Mutating an antibody Fv against tetratricopeptide repeat protein 9C

The target, tetratricopeptide repeat protein 9C: MEPVNYERVREYSQKVLERQPNNAKALYRAGVAFFHLQDYDQARHYLLAAINRQPKDANVRRYLQLTQSELSSYHRKEKQLYLGMFG

The starting Fv, with its heavy chain (HC) and light chain (LC) each numbered sequentially: VH: EVQLVESGGGLVQPGGSLRLSCAASGFTFSSSLMNWVRQAPGKGLEWVSYILQVIDSKYYADSVKGRFTISRDNAKNSLYLQMNSLRAEDTAVYYCARGQTSVLRGIVYSTFDYWGQGTLVTVSS VL: DIVMTQSPLSLPVTPGEPASISCRSSQSFLRRNRNSYLDWYLQKPGQSPQLLIYLVSNRASGVPDRFSGSGSGTDFTLKISRVEAEDVGVYYCMQSRFLLTFGQGTRLEIK

Structure prediction before any mutation:
């Protein structure tokens, strides 16, 4: 199974969004790409926009839930690193 | 016409509870990110909480985490803030604000494009 | 939470003169360096806040071109090329990359 190149998926999806800003598939694919690139704040923004277009889409909801979990964990880690650097 | 009308403010003693409501009209409420922002008298704006279109996706400022609960009822076009264990520093005008999500050159962003007039919460002994 | 620090907090300006307001974040937005989610809001006396600038440098609809935004990383600036009487109010920067945080506000006054 070939690994997905999420940087390419992000680039292509954002190019689609330049011409089709309401394209739900492109919003979803960009959000998923940002998630796998560990950019959870960006993933949240794109998946939010995707859920606006397809509010009952189970895949968008799943990735939003995953992203929320990672953001909670990420914020705890950043606080610990910050305190460790200065404390 | 987009309208946001806050209600439920009042005087409450420290340690008490209060529930704020925001009635929305003029837009598709269920598709909008919704926010609470507060402003202490003579002070600046402080973001309190927002809730995504999906009811289980809620976020809080550290200053209110564990004490305040944001919720929405999409059937009633209403946003709520349940405030427990109130403290003097929670005294503020509480604004309901709509988050508008847009795309510019492939970048998704959100802004607070409509705000209510606010409801005053006073926490005093 | 990310702390947004504005300076100055009070800015008296003679009409027709330029004004500049700084906003500094406690953490860089440059990780994966794609987007800086930095907005500016204006709260005129007795009014609710209104959007002025979004995504660092983009003017909201109806905002005059004498307003401009710039910056990256941790340092952002709002400039007014020629202050007018209608510009009086409190200016807030806000970050929305890591939840939401407002700066303390800068009160612009006509002297």
């Amino acid at each position: 199974m070939e690994p997905v190149n999420y940087e390419r998926v992000r680039e292509y999806s954002q190019k689609v969004l330049e011409r089709q800003p309401n394209n739900a598939k492109a919003l979803y694919r960009a959000g998923v790409a940002f998630f796998h690139l560990q950019d959870y704040d960006q993933a949240r923004h794109y998946l939010l926009a995707a859920i606006n277009r397809q509010p009952k889409d189970a895949n968008v909801r799943r990735y939003l839930q995953l992203t929320q979990s990672e953001l909670s964990s990420y914020h705890r880690k950043e606080k610990q690193l910050y305190l460790g650097m200065f404390g | 016409e987009v309208q946001l009308v806050e209600s439920g403010g009042g005087l409450v003693q420290p340690g008490g509870s209060l529930r704020l409501s925001c009635a929305a009209s003029g837009f598709t409420f269920s598709s909008s990110l919704m926010n609470w922002v507060r402003q202490a008298p003579g002070k600046g704006l402080e973001w309190v909480s927002y809730i995504l279109q999906v009811i289980d996706s809620k976020y809080y400022a550290d200053s209110v985490k564990g004490r305040f609960t944001i919720s929405r009822d999409n059937a009633k076009n209403s946003l709520y803030l349940q405030m427990n264990s109130l403290r003097a520093e929670d005294t503020a005008v509480y604004y309901c604000a709509r988050g508008q999500t847009s795309v510019l050159r492939g970048i998704v962003y959100s802004t607070f494009d409509y705000w209510g007039q606010g409801t005053l919460v006073t926490v005093s002994s | 939470d990310i702390v947004m620090t504005q300076s100055p907090l009070s800015l008296p300006v003679t009409p027709g003169e330029p004004a500049s307001i700084s906003c500094r974040s406690s953490q860089s937005f440059l990780r994966r360096n794609r987007n800086s989610y930095l907005d500016w809001y204006l709260q005129k006396p007795g009014q609710s806040p209104q959007l002025l600038i979004y995504l660092v440098s983009n003017r909201a609809s109806g905002v005059p071109d004498r307003f401009s935004g710039s910056g990256s990383g941790t340092d952002f600036t709002l400039k007014i090329s020629r202050v007018e009487a209608e510009d009086v109010g409190v200016y807030y920067c806000m970050q929305s990359r890591f939840l939401l945080t407002f700066g303390q506000g800068t009160r612009l006054e006509i002297k």

All structures and outcomes here were computed by structure prediction, and none was confirmed by experiment.

The first variant, HC L52I + LC R97T, was predicted to bind better than the starting design and became the template. In CDR-H2, isoleucine kept the leucine's contact with target L48 and also reached target L64. In CDR-L3, threonine gave up a salt bridge to target D39 and only grazed target D41. The wider hydrophobic contact may have outweighed the lost charge pair, but neither mutation was tested alone.

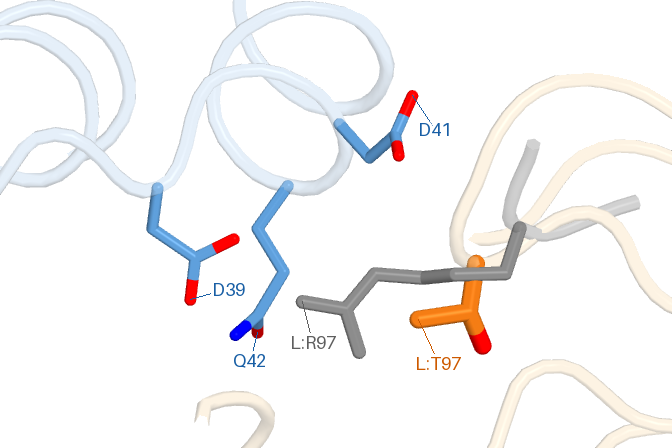
LC R97T beside target D39, D41 and Q42, with the old side chain gray, the new one orange and target residues blue. The close-ups each come from a single predicted structure, whose polar contacts are dashed; the description keeps to bonds found in a majority of the models.

HC L33Q + LC Y37P gave a poorer predicted binder. In CDR-L1, the tyrosine had rested against target Q42 and H45, whereas proline hardly reached H45. The glutamine in CDR-H1 lost the leucine's faint contact with target L48. Both mutations withdrew surface from the interface, so either could have been responsible.

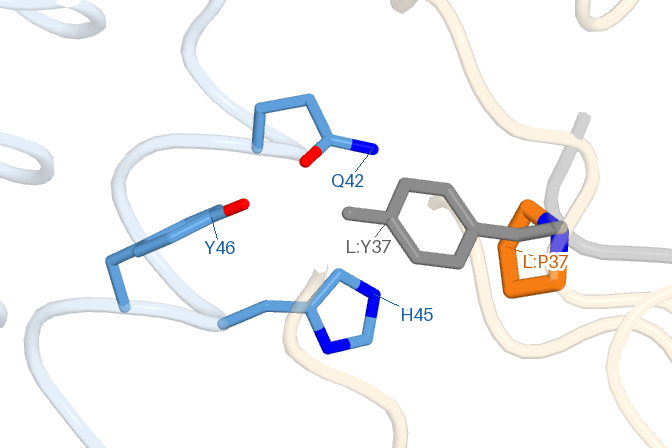
LC Y37P with target Q42, H45 and Y46.

LC Y37R on its own was superior by the score and was carried forward. Arginine still lay against target H45, and it hydrogen-bonded to target Q42, which the template's tyrosine had simply packed against. A long side chain with a hydrogen-bond donor at its tip seemed to suit this polar patch. LC R34 also no longer sat near the like charge of target R10, which may have helped.

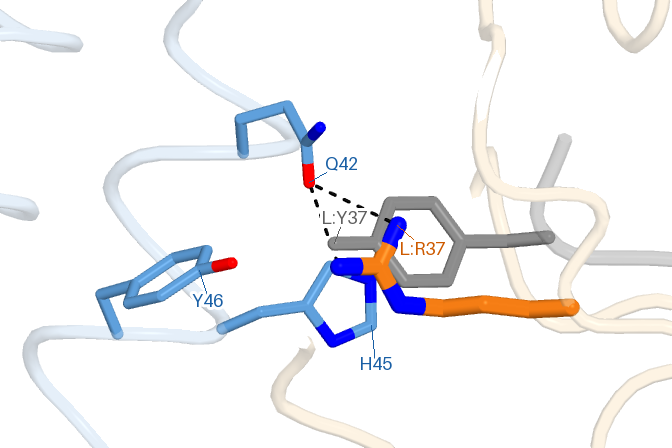
LC Y37R with target Q42, H45 and Y46.

With HC V108M, the Fv was predicted to bind far worse. This CDR-H3 valine had nestled among target H45, Y46 and A49. Methionine is also hydrophobic, but it is longer and more flexible, and may not have fitted. The variant could not be placed reliably on the target, so its contacts remained unknown.

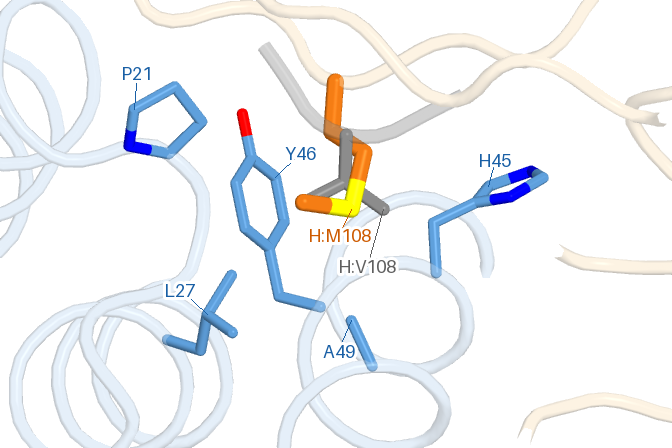
HC V108M with target P21, L27, H45, Y46 and A49.

HC Y50S + LC T97L was also far inferior by the score. The CDR-H2 tyrosine had hydrogen-bonded to target R44, while the much shorter serine made no lasting contact. Leucine, like the threonine before it, only brushed target D41, and a new salt bridge from LC R32 to D41 did not rescue the variant. The lost tyrosine was a plausible cause, although the pairing left this unproven.

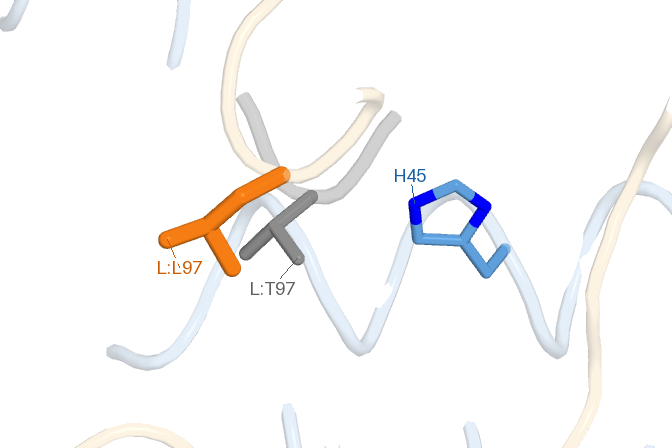
LC T97L near target H45.

HC V108I produced a much poorer predicted binder. Isoleucine reached target L27 and kept Y46 and A49, but lost H45. The Fv shifted, and HC I55, S57 and T101 lost their packing on target L64, Q68 and A49, respectively. One extra carbon was apparently enough to disturb the fit well beyond the mutated site.

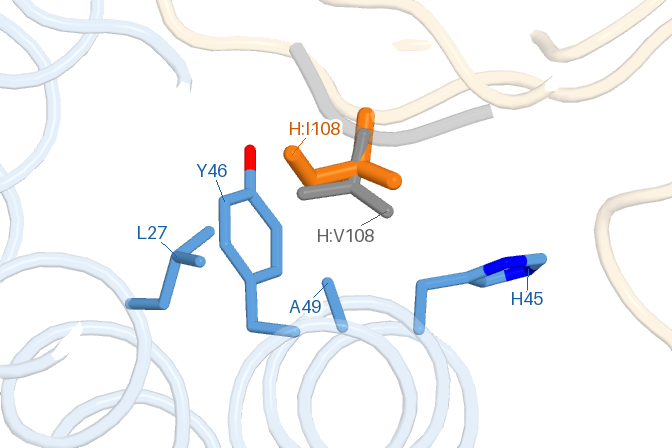
HC V108I with target L27, H45, Y46 and A49.

The pair LC R37W + LC T97G was predicted to bind much worse. Tryptophan covered target Q42 and H45 but did not reproduce the arginine's hydrogen bond. Glycine removed a side chain that had made only light contacts, and it may have loosened CDR-L3. The two effects could not be separated.

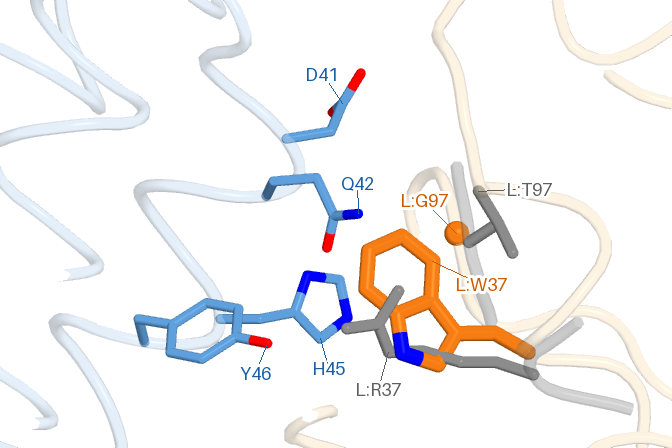
LC R37W + LC T97G with target D41, Q42, H45 and Y46.

HC I107Y was inferior by the score. The isoleucine in CDR-H3 had only skimmed target Y46, and the larger tyrosine merely added a faint contact with target Q14. HC S57 lost its packing on target Q68, but the contacts offered no clear explanation.

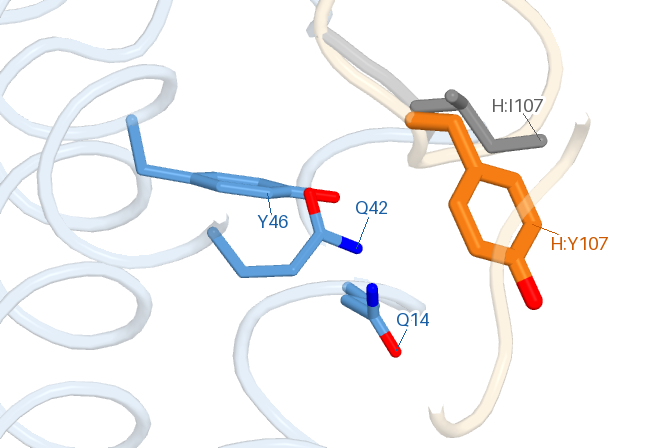
HC I107Y with target Q14, Q42 and Y46.

LC N33S left predicted binding about the same. Serine formed a hydrogen bond with target Q42, which asparagine had scarcely touched, and neighboring LC R32 bonded to the backbone of target L37. Exposed hydrogen bonds often gain little because they replace bonds to water, which may have applied here. The template was kept.

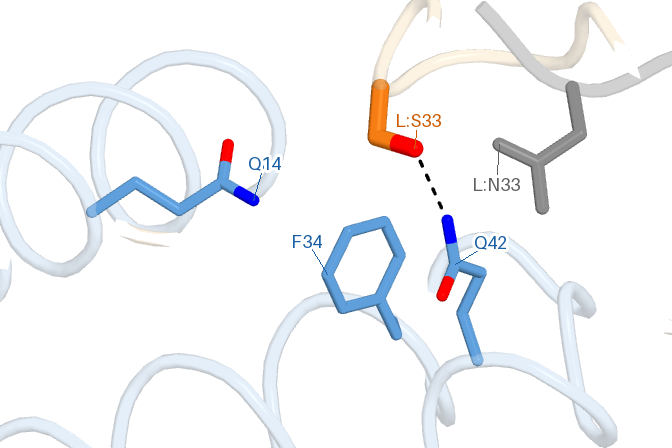
LC N33S with target Q14, F34 and Q42, the old binder overlaid on the new pose.

HC T101I made a better predicted binder and joined the template. In CDR-H3, threonine had packed against target A49 alone, whereas isoleucine contacted both L48 and A49. Replacing a hydroxyl with a larger nonpolar group probably covered this hydrophobic patch more fully. The contact between HC S57 and target Q68 disappeared here too, suggesting that it was dispensable.

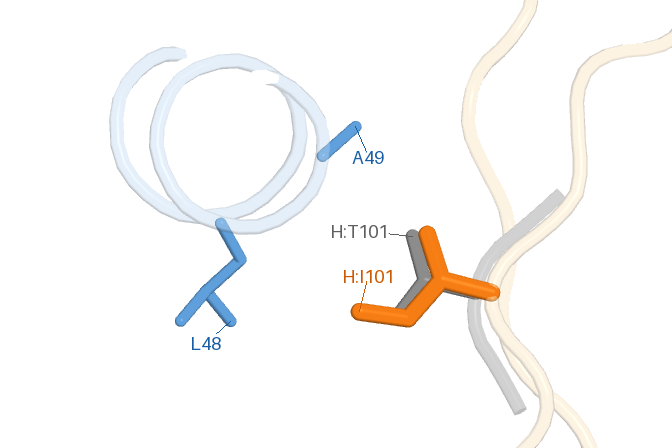
HC T101I with target L48 and A49.

At the same position, HC I101S was predicted to bind worse. Serine lost both target L48 and A49 and made only a glancing contact with target R53. Isoleucine had now outperformed two smaller hydroxyl-bearing residues, supporting a preference for nonpolar bulk.

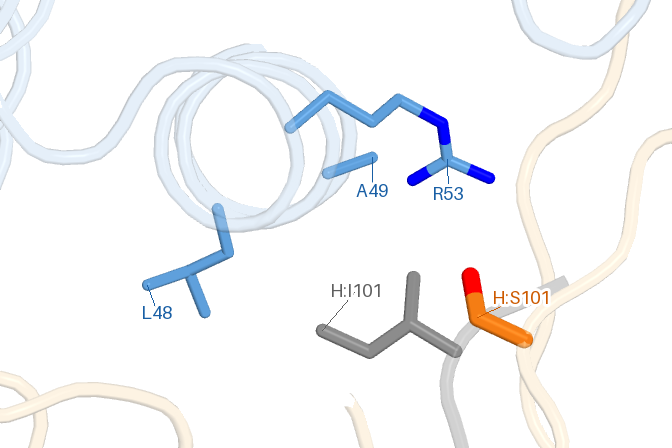
HC I101S with target L48, A49 and R53.

HC V108I, repeated on the updated template, was again far inferior by the score. This time isoleucine retained target H45, Y46 and A49 while adding L27, so lost contacts could not account for the result. A site too tight for anything larger than valine would be consistent with both isoleucine variants and the methionine one.

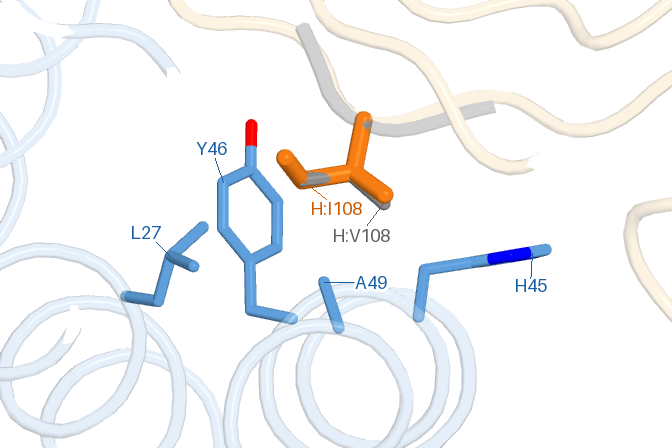
HC V108I in the updated template, with target L27, H45, Y46 and A49.

LC R32L + LC N35D was about level with the template by the score and was not adopted. Leucine traded the arginine's hydrogen bond to target Y74 for packing on target F34, while aspartate lost a marginal contact with target Q42. HC Q53 also lost its hydrogen bond to target N52. The changes may have offset one another, or each may have mattered little.

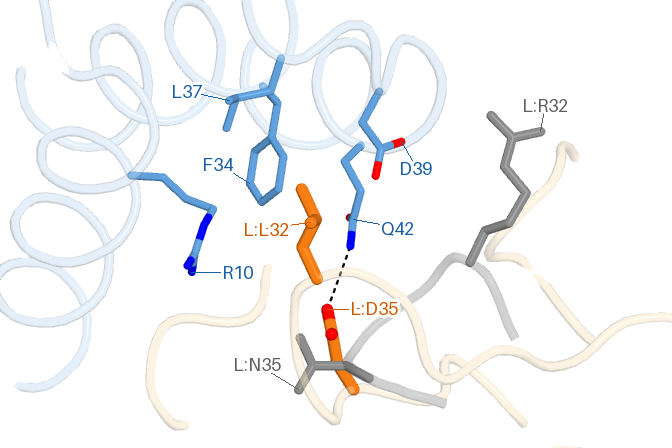
LC R32L + LC N35D with target R10, F34, L37, D39 and Q42, the old binder overlaid on the new pose.

HC S32Y made no appreciable difference to predicted binding and was set aside. Neither residue at this CDR-H1 position engaged the target consistently. A salt bridge appeared between framework residue HC D62 and target K79, without evident benefit.

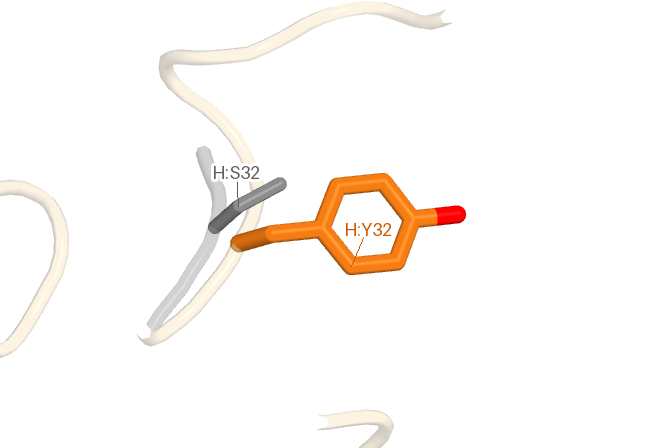
HC S32Y, with no target residue close enough to be drawn.

HC I107R yielded a poorer predicted binder. Like tyrosine at this position, arginine only grazed target Q14 and Y46. Elsewhere, the hydrogen bonds from HC Y50 to target R44 and from HC Q53 to target N52 were lost. Since both replacements fared worse, the isoleucine may have helped shape CDR-H3, a role that target contacts would not reveal.

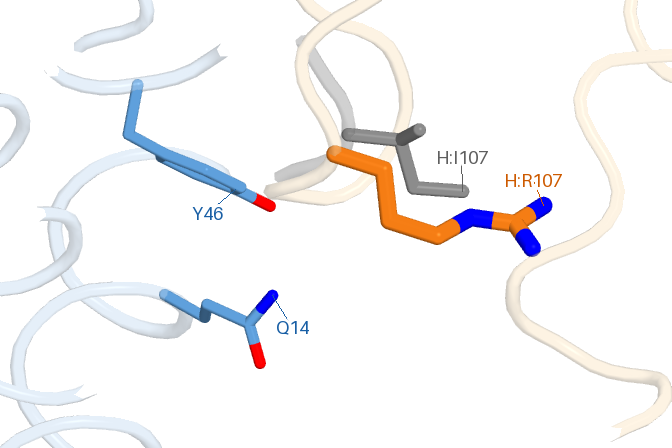
HC I107R with target Q14 and Y46.

For HC Q100Y, the score was essentially unchanged, and the template stood. Although the position lay in CDR-H3, neither glutamine nor tyrosine held a contact with the target, so the ring presumably had nothing there to pack against.

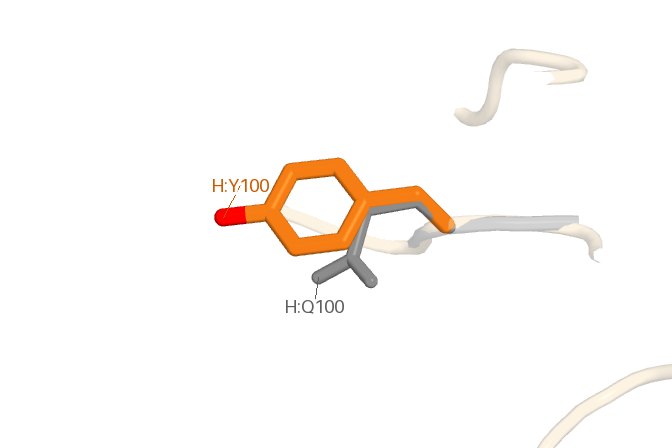
HC Q100Y, with no target residue near enough to be shown.

HC V103W + LC F29R was predicted to bind far worse. Valine had rested on target P21, and tryptophan spread across L17, E18, P21 and Y46, while the LC arginine lost the phenylalanine's slight contact with target Y74. The Fv shifted, and HC V108 lost target A49 and HC I55 lost target R61, though new contacts formed around target N52 and P55. The bulky ring may have levered the Fv out of position, but the LC mutation could also have contributed.

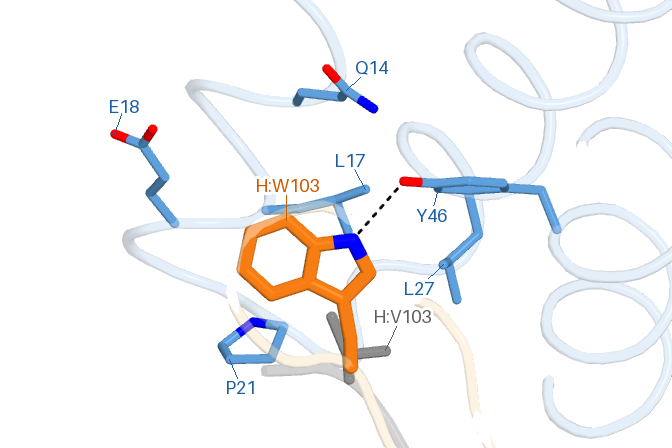
HC V103W with target Q14, L17, E18, P21, L27 and Y46.

HC Y50I + HC V108L was a much poorer predicted binder, with no dependable model of the complex. The tyrosine had hydrogen-bonded to target R44 and packed on target L48, and an isoleucine side chain cannot form such a bond. Leucine once more enlarged the residue facing target H45, Y46 and A49. Either mutation might have been enough.

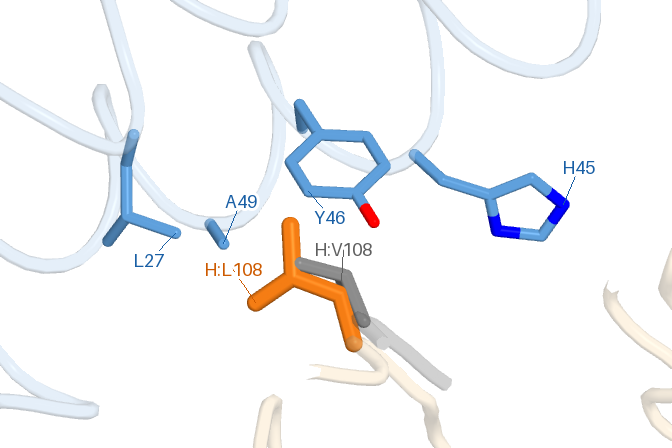
HC V108L with target L27, H45, Y46 and A49, the variant overlaid on the earlier design's pose.

The best design overall therefore carried HC L52I + HC T101I + LC Y37R + LC R97T. It was predicted to bind far better than the starting Fv, and its interface was modelled with confidence.

Its sequence was: VH: EVQLVESGGGLVQPGGSLRLSCAASGFTFSSSLMNWVRQAPGKGLEWVSYIIQVIDSKYYADSVKGRFTISRDNAKNSLYLQMNSLRAEDTAVYYCARGQISVLRGIVYSTFDYWGQGTLVTVSS VL: DIVMTQSPLSLPVTPGEPASISCRSSQSFLRRNRNSRLDWYLQKPGQSPQLLIYLVSNRASGVPDRFSGSGSGTDFTLKISRVEAEDVGVYYCMQSTFLLTFGQGTRLEIK

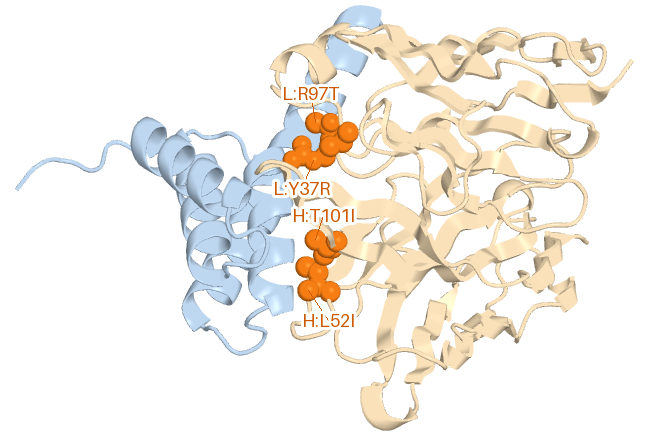
The final complex, with the target pale blue, the binder pale orange and the side chains that differ from the start as orange spheres.

The predictions favored branched hydrophobic side chains over the target's nonpolar helical surface: HC I101 on target L48 and A49, HC I52 on L48 and L64, and above all the compact HC V108 among H45, Y46 and A49. Around these, they favored long side chains able to hydrogen-bond, with LC R37 reaching target Q42 and HC Y50 reaching target R44, although Y50 was only ever replaced alongside another mutation. Backbone hydrogen bonds from HC G106, LC S96 and LC T97 to target R44, H45 and Y46, and packing of LC F98 on target L71 and Y74, further supported the modelled interface.

The predictions disfavored enlarging HC V108, placing a small polar residue at HC 101, and replacing HC I107 with tyrosine or arginine. Paired mutations also counseled caution with tryptophan at HC 103 and with proline or tryptophan at LC 37. Aromatic rings at HC 32 and HC 100, away from the target, brought nothing. In these models, the target rewarded a close fit around H45 to A49 more than added bulk or additional contacts alone.